Client: The target is Cys-tRNA(Pro)/Cys-tRNA(Cys) deacylase, a bacterial enzyme. The binder covers a mostly nonpolar surface, where small and greasy side chains from several helices lie beside a short strand, with a few charged residues at the rim.
Target sequence: MTATRGTTWLGRAGVTFAVHQYDYGAMPAGVGAAVHASTALEIPVERFAKTLVAEADGDPVFVLVPGDREVSLRKLARAAGVKHAEMADPRDAERLTGYQIGGIGPFGARRSLPVYVDASLLGYEQIALNGGRRGVILELASADVVRLLDAVCADLAAG
Starting binder, a 63-residue minibinder: MKLSELRKNPVFAKFTDKQLEVVSEAVDGPNIAKNVKKLEELGLKKQLPAIFKGIMEEKKKLQ

The predicted pose of the binder on its target:
């Protein structure tokens, strides 16, 4: 089993989860990492969550949306009860999480950040997300993701 | 949201009043997962994905 901070964290939490691996280096040009992983692992992109770092009135947060969707900053600001939200600079996202872009996940990150999850993801029994290393994907019950992260779930996706 | 309106959604039609009150709070509030533990305690763990889809459907009607 591939060990990452994410897989180690979930193992200690005692929940059921699966670990999947895919070839990150085989990602086609112009295709996002979440779509590539979804295709390679044959996990529907609608229940493949990409993990993004945003800033809610300057405070960093995790935002999870389906891999083929984008974050609505207006909806995020509303859910967080703040006036402004914006996407974090990629270098800040790596620094805050201790993970590389393309492998960022909410479990085992260097800092404990508030987590916002797009409501559509809760409609699936299981969802997939990055395990903290490029090419490593965790799959587990959507209810466990919400419970373990104490997540706020709302409509967060653009369009 | 009124419980009678929630019962019109097939997902919630056979819920007890207690279960509907928890669902109504999630529909009306900003965090649809606020009451996940309470829904599990009320015996609804296996139905959670369907319940969340139903909550999202009902929230759309309020917008």
């Amino acid at each position: 089993m591939t060990a990452t901070r994410g897989t180690t964290w979930l193992g200690r939490a005692g929940v059921t989860f699966a670990v999947h691996q895919y070839d990150y280096g085989a990602m086609p040009a112009g295709v996002g990492a979440a779509v590539h992983a979804s295709t390679a692992l044959e996990i529907p992109v609608e229940r493949f969550a990409k993990t993004l770092v945003a800033e809610a009135d300057g405070d960093p947060v995790f935002v999870l949306v389906p891999g083929d969707r984008e974050v609505s900053l207006r909806k995020l600001a509303r859910a967080a009860g703040v006036k402004h939200a914006e996407m974090a600079d990629p270098r800040d996202a790596e620094r805050l999480t201790g993970y590389q872009i393309g492998g960022i996940g909410p479990f085992g990150a260097r800092r404990s950040l508030p987590v916002y999850v797009d409501a559509s993801l809760l409609g699936y029994e299981q969802i997939a997300l990055n395990g903290g290393r490029r090419g490593v994907i965790l799959e587990l019950a959507s209810a466990d993701v919400v419970r373990l992260l104490d997540a706020v779930c709302a409509d967060l996706a653009a369009g | 949201m009124k419980l009678s309106e929630l019962r019109k959604n097939p997902v919630f039609a056979k819920f007890t009043d207690k279960q509907l009150e928890v669902v109504s709070e999630a529909v009306d509030g900003p965090n649809i997962a606020k009451n996940v533990k309470k829904l599990e305690e009320l015996g609804l763990k296996k139905q959670l994905p369907a319940i969340f889809k139903g909550i999202m459907e009902e929230k759309k009607k309020l917008q």
What holds the two together at the outset?

Consultant: Two parts of the binder. Its segment Asn31 to Ala33 runs along the target strand Val152 to Ala154: Asn31 packs against Val152 and its side chain hydrogen-bonds to the backbone of Cys153, while Ile32 pairs backbone to backbone with Cys153. The binder's last helix supplies Pro49, Phe52, Lys53 and Met56, which cover the target's Ala119 to Glu125. All of this is computed, not measured: the structures are models, and each shift in binding is read from how a structure prediction model rates that variant's interface.

Client: Take F52L first. Phe52, in the last helix, packs on the target's Leu122. What does a leucine do there?

Consultant: The predicted effect is strongly negative. The model no longer settles on a reliable placement for the mutant, so there are no new contacts to read. Leucine is still nonpolar, but it lacks the aromatic ring, which may be what Leu122 needs for cover. The starting design remains the baseline.

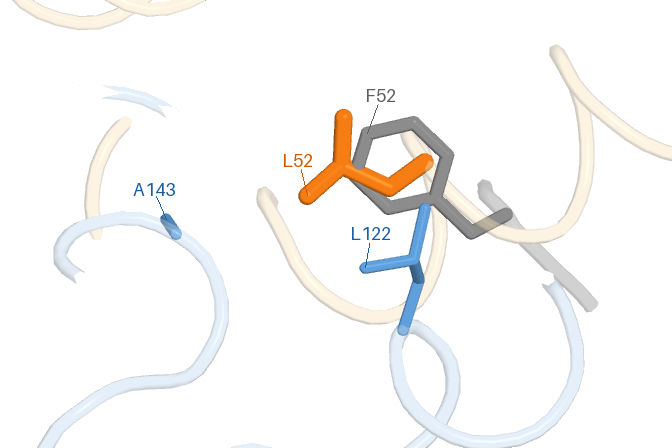
F52L, with the old side chain in gray, the new one in orange and the target's Leu122 and Ala143 in blue. Only one of the repeated predictions is pictured each time, with dashes for its possible hydrogen bonds; the text counts only contacts that most of the models share.

Client: Next, L48I, in the same helix. Leu48 only grazes the target's Leu122 and Ala143.

Consultant: Predicted affinity falls sharply, and the modelled complex loses its dependable arrangement. Such light contacts don't explain so large a drop between two greasy residues of equal size. The baseline is unchanged.

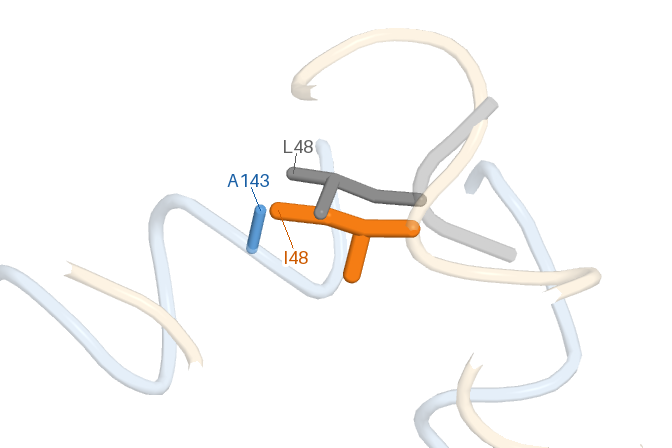
L48I, shown beside the target's Ala143.

Client: And E40M? Glu40 sits in the helix before that one and lightly brushes the target's Ala143.

Consultant: The predicted effect is negative, though less severe than for the previous two mutants. Again the model gives no trustworthy pose. The change swaps a charge for a nonpolar chain, but the slight contact at Ala143 doesn't account for the result. The starting design stays the baseline.

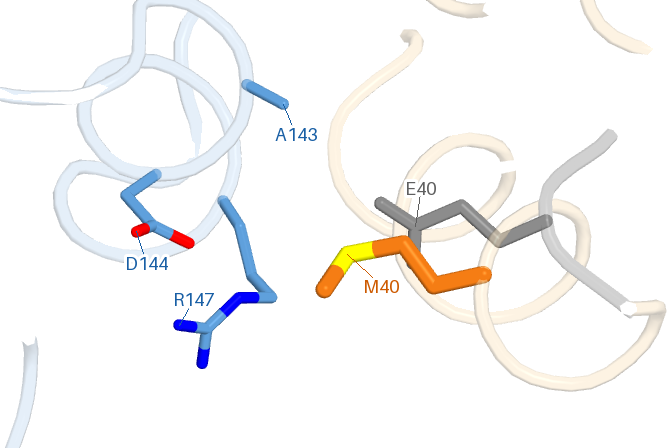
E40M, with the target's Ala143, Asp144 and Arg147.

Client: Now P49H. Pro49, in the last helix, packs on the target's Gly123, Tyr124 and Glu125.

Consultant: Predicted affinity drops a long way, and where the mutant sits becomes uncertain. Histidine is bulkier and more polar than proline, which may suit this packed spot poorly. The baseline holds.

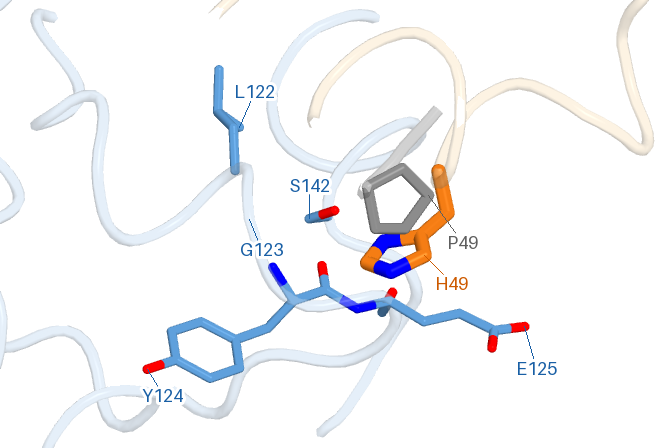
P49H, with the target's Leu122, Gly123, Tyr124, Glu125 and Ser142.

Client: Same position, different residue: P49V, replacing the same contacts with Gly123, Tyr124 and Glu125.

Consultant: The predicted effect is positive, and this mutant becomes the baseline. Val49 keeps all three contacts. Elsewhere, Glu40 now forms a salt bridge with the target's Arg147, and Leu48 packs properly on Ala143. Since position 49 itself touches the same residues as before, the gain may come through these neighbours.

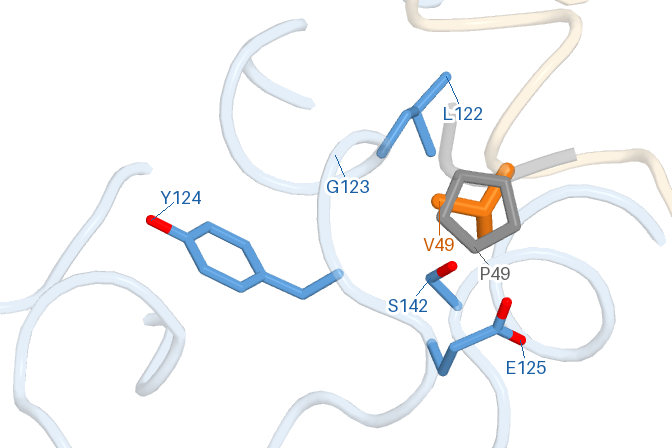
P49V, with the target's Leu122, Gly123, Tyr124, Glu125 and Ser142.

Client: On that new baseline, I32L. Ile32 lies in the binder's strand, packs on the target's Ala119, Leu122 and Cys153, and pairs with Cys153 through its backbone.

Consultant: Predicted affinity falls heavily, with no reliable pose left to inspect. Leucine matches isoleucine in size and greasiness, so the difference is one of shape, and this spot may be sensitive to it. The baseline keeps Ile32.

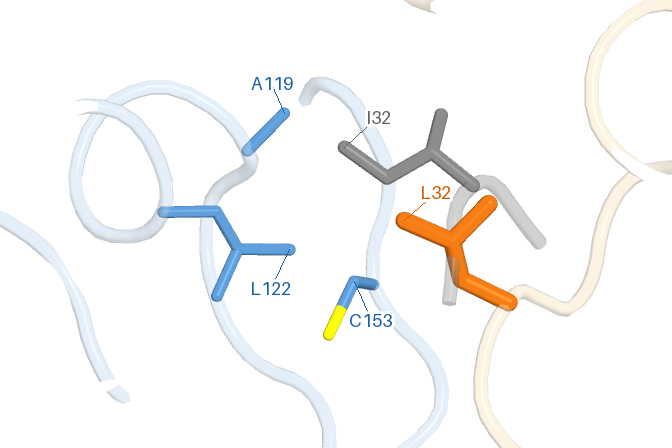
I32L, laid onto the earlier design's pose, with the target's Ala119, Leu122 and Cys153.

Client: What about F52Y? Phe52 still packs on the target's Leu122, and tyrosine keeps the ring.

Consultant: The predicted effect is strongly negative, and the model can't place the mutant with any assurance. Tyrosine adds a polar hydroxyl, which may be unwelcome against a nonpolar leucine. The P49V mutant remains the baseline.

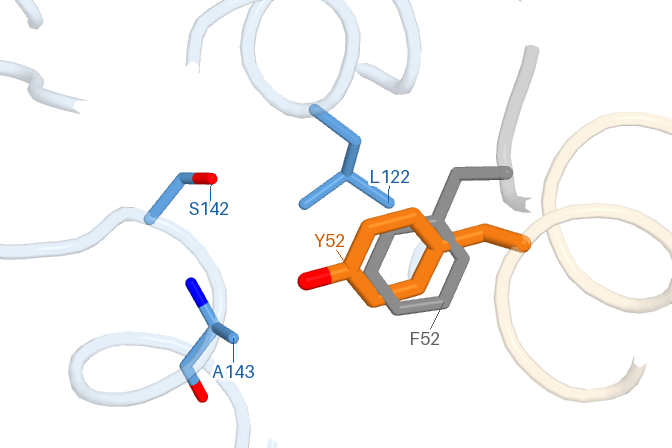
F52Y, with the target's Leu122, Ser142 and Ala143.

Client: Back to the strand with I32T. The residue being replaced packs on the target's Ala119, Leu122 and Cys153, and its backbone bonds to Cys153.

Consultant: A large fall in predicted affinity, and the binding arrangement is no longer clear. Threonine is smaller and carries a hydroxyl, so it probably offers less nonpolar cover to Ala119 and Leu122. The baseline doesn't move.

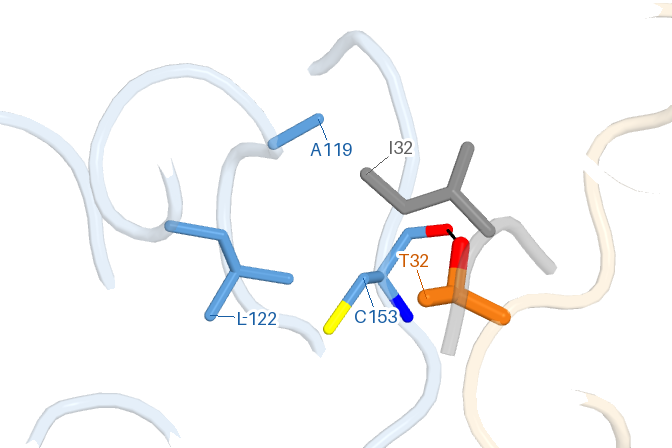
I32T, with the target's Ala119, Leu122 and Cys153.

Client: Consider K37E. Lys37 is in the same helix as Glu40 and comes just within reach of the target's Arg147.

Consultant: On charge alone, an acid facing Arg147 looks attractive. Yet the predicted effect is strongly negative, and the pose becomes unreliable. Lys37 barely meets the target, so the contacts leave this result unexplained. The baseline retains the lysine.

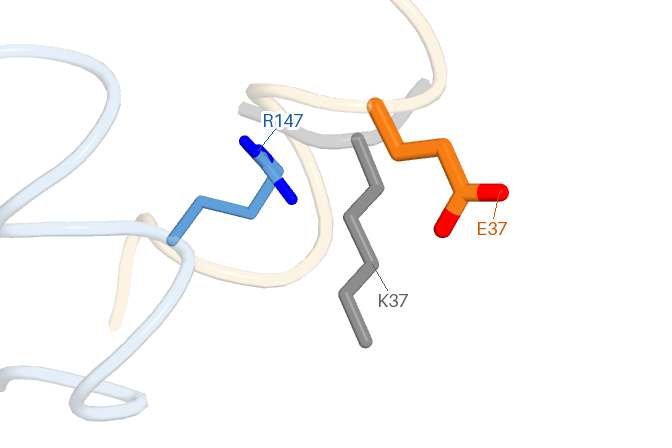
K37E, with the target's Arg147.

Client: E40V, then. In the current baseline, Glu40 makes a salt bridge with the target's Arg147.

Consultant: Predicted affinity falls by a large margin, and the model finds no firm placement. Valine has no charge to pair with Arg147, so losing the salt bridge is a likely contributor. Glu40 stays in the baseline.

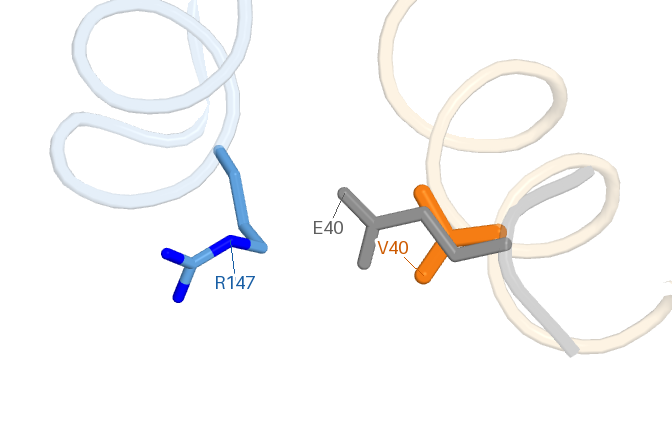
E40V, laid onto the earlier design's pose, with the target's Arg147.

Client: Now the loop residue ahead of the strand: N31F. Asn31 packs on the target's Val152, and its side chain hydrogen-bonds to the backbone of Cys153.

Consultant: The predicted effect is negative, but here the model does give a readable pose, and it has shifted. Phe31 packs on Leu122 and Cys153 and takes over the backbone pairing with Cys153. Ile32 moves to Val152, losing its own bond to Cys153, and Ala33 turns to Asp150 and Ala151. The large ring may be pushing its neighbours out of their places. The baseline is unchanged.

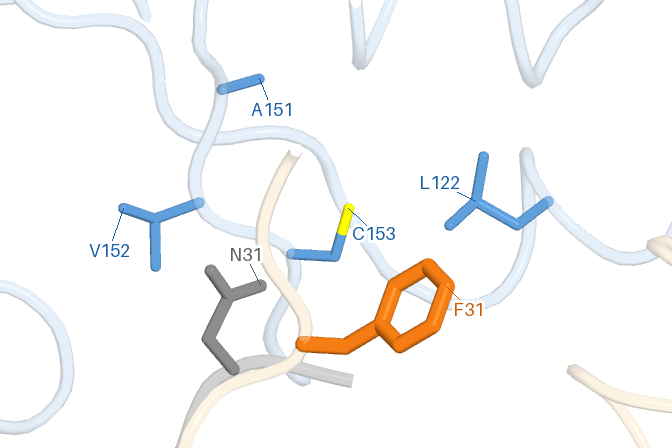
N31F, with the target's Leu122, Ala151, Val152 and Cys153.

Client: L48R comes next. Leu48 now packs on the target's Ala143.

Consultant: Predicted affinity drops steeply, and confidence in the pose goes with it. Arginine puts a positive charge where a greasy side chain met an alanine, a plausible reason for the loss. The baseline keeps Leu48.

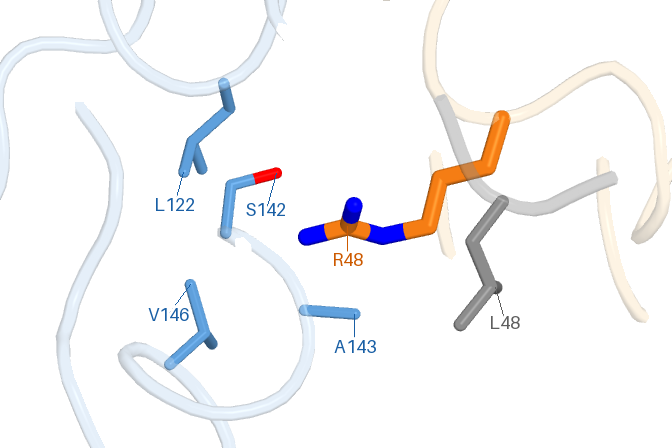
L48R, with the target's Leu122, Ser142, Ala143 and Val146.

Client: And F52I, again replacing the ring that packs on the target's Leu122?

Consultant: The predicted effect is negative, and large. No dependable pose comes out. Isoleucine is nonpolar but not aromatic, so the missing ring may matter here too. The baseline stands.

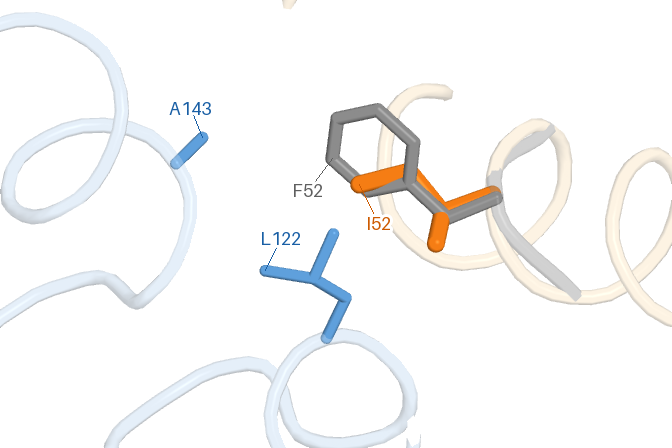
F52I, laid onto the earlier design's pose, with the target's Leu122 and Ala143.

Client: F52L was tried on the starting design. Does it behave differently now that Val49 is in place? Phe52 has the same partner, Leu122.

Consultant: It doesn't. Predicted affinity falls just as markedly, and the mutant's position is again unclear. Val49 doesn't seem to make up for the lost ring. The baseline remains the P49V mutant.

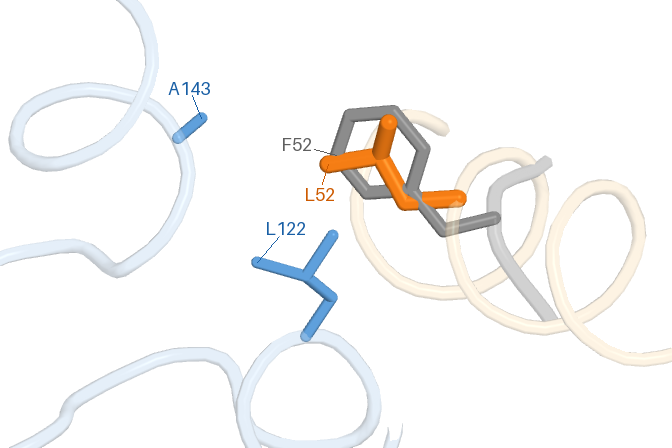
F52L on the design carrying Val49, with the target's Leu122 and Ala143.

Client: One more at the strand position: I32V. Ile32 packs on the target's Ala119, Leu122 and Cys153, with its backbone bonded to Cys153.

Consultant: The predicted effect is positive, so the baseline now carries Val32 as well as Val49. Val32 keeps Leu122, Cys153 and the backbone bond, and gives up only Ala119. A slimmer side chain that is still fully nonpolar may sit more easily here, whereas threonine, also small, brings a hydroxyl.

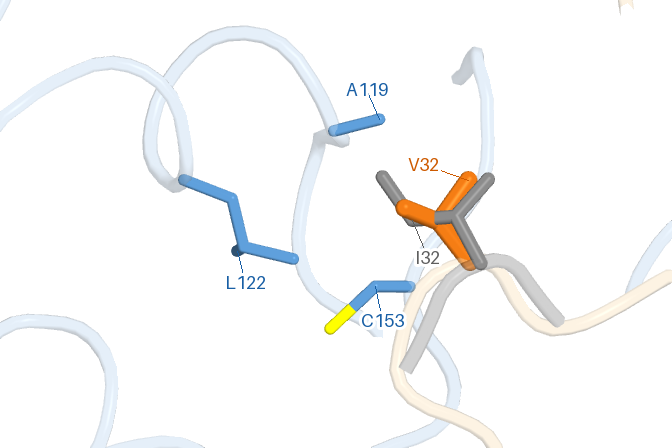
I32V, with the target's Ala119, Leu122 and Cys153.

Client: With that baseline, N31L. Asn31 still packs on the target's Val152 and bonds through its side chain to the backbone of Cys153.

Consultant: Predicted affinity is essentially unchanged, so the baseline is kept. Leu31 packs on Leu122 and Cys153 and pairs with Cys153 through its backbone. In exchange, Val32 loses both of those partners and moves to Val152, where Pro30 joins it, while Ala33 packs on Asp150. The contacts gained and lost may roughly cancel.

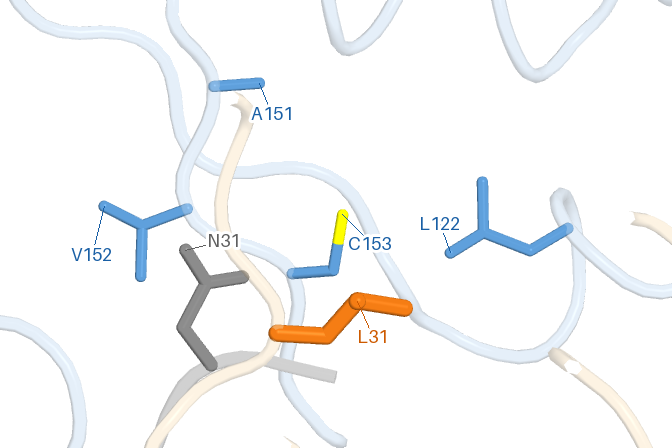
N31L, with the target's Leu122, Ala151, Val152 and Cys153.

Client: And N31V, at the same place and against the same contacts?

Consultant: Predicted affinity rises by a large margin, and this mutant is the new baseline. The pose shifts: Val31 packs on Ala79 and Val152, Pro30 reaches Arg78, and Val32 now packs on Ala119 and Ala154 instead of Leu122 and Cys153. Ala33 loses Val146. The side-chain hydrogen bond of Asn31 is gone, too. A compact nonpolar residue may fit beside Ala79 and Val152 where phenylalanine and leucine go elsewhere.

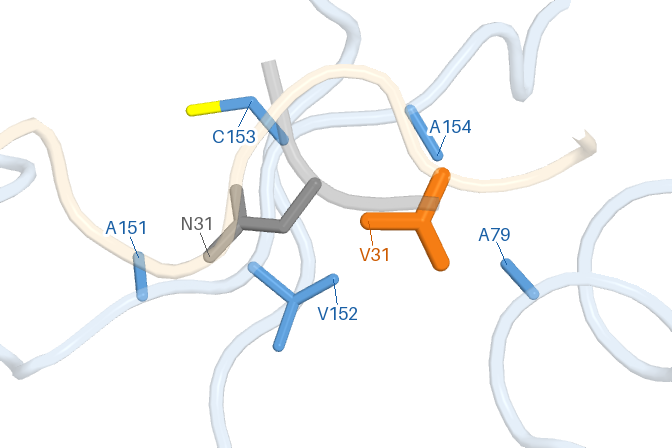
N31V, with the target's Ala79, Ala151, Val152, Cys153 and Ala154.

Client: Try F52E on this baseline. Phe52 now packs on the target's Leu122 and Cys153.

Consultant: The predicted effect is strongly negative, and the model loses its grip on the pose. A negative charge is a poor match for these largely nonpolar partners, which probably contributes. Phe52 stays in the baseline.

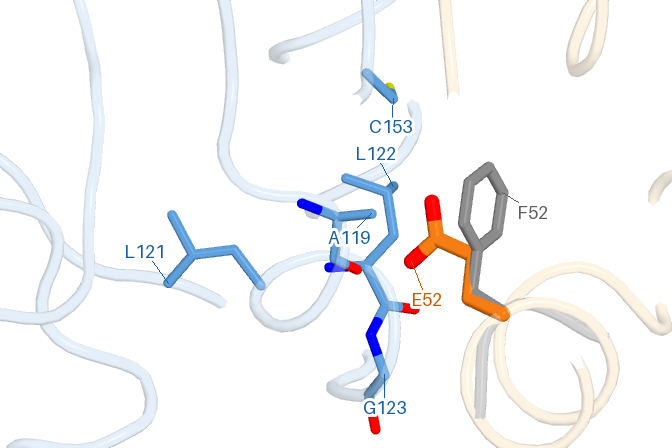
F52E, laid onto the earlier design's pose, with the target's Ala119, Leu121, Leu122, Gly123 and Cys153.

Client: Finally, V36F. Val36, in the loop after the strand, packs on the target's Val146.

Consultant: Predicted affinity falls, plainly rather than drastically. Phe36 actually touches more of the target: Leu122, Ala143, Val146 and Arg147. Phe52 also gains Ala119, but Asn35 loses Val146. The added contacts don't explain the fall; the larger side chain may carry a cost elsewhere. The baseline keeps Val36.

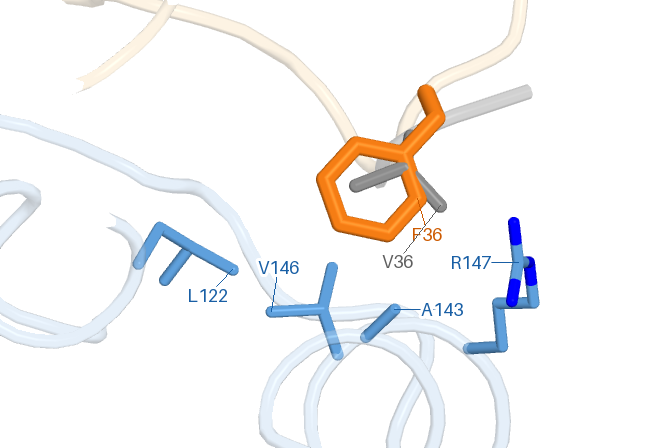
V36F, with the target's Leu122, Ala143, Val146 and Arg147.

Client: Which design finishes on top, then?

Consultant: The one carrying P49V, I32V and N31V, predicted to bind far better than the starting design.
Final binder: MKLSELRKNPVFAKFTDKQLEVVSEAVDGPVVAKNVKKLEELGLKKQLVAIFKGIMEEKKKLQ

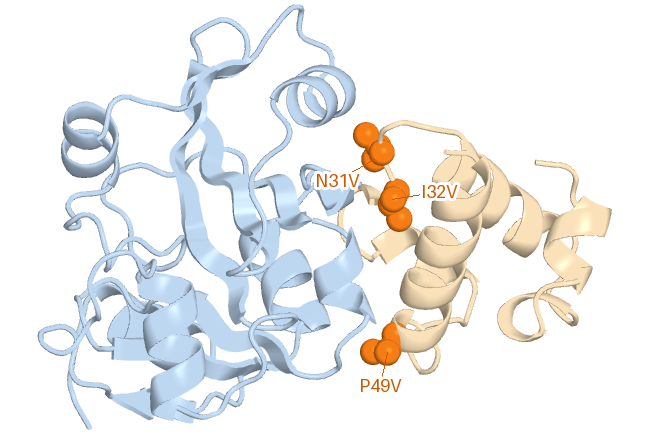
The whole final complex, with the target in pale blue, the binder in pale orange and the changed side chains as orange spheres.

Client: What does this target want from a binder?

Consultant: The predictions favor compact, nonpolar side chains along the target strand. Valine does best at position 31, beside Ala79 and Val152; leucine is neutral there and phenylalanine worse. At 32, valine beats isoleucine, while leucine and threonine fail, and the backbone bond to Cys153 is worth keeping.

In the last helix, position 52 calls for phenylalanine against Leu122 and Cys153: leucine, isoleucine, tyrosine and glutamate all lose heavily. Position 49 favors valine over proline, and histidine does badly. Leucine is the safe choice at 48, though why isoleucine fails is unclear.

Near Arg147, the predictions favor keeping Glu40 for its salt bridge. That isn't a licence to add acids nearby, since K37E is also predicted to be harmful. Val36 is better left small, even though phenylalanine touches more. Other final contacts, such as Met56 with Ala119 and Asp155, or Asn35 with Asp150, look useful but are untested by any change.

What to avoid, then, is charge against the nonpolar patch, bulk beside the strand, and the assumption that more contacts mean tighter predicted binding.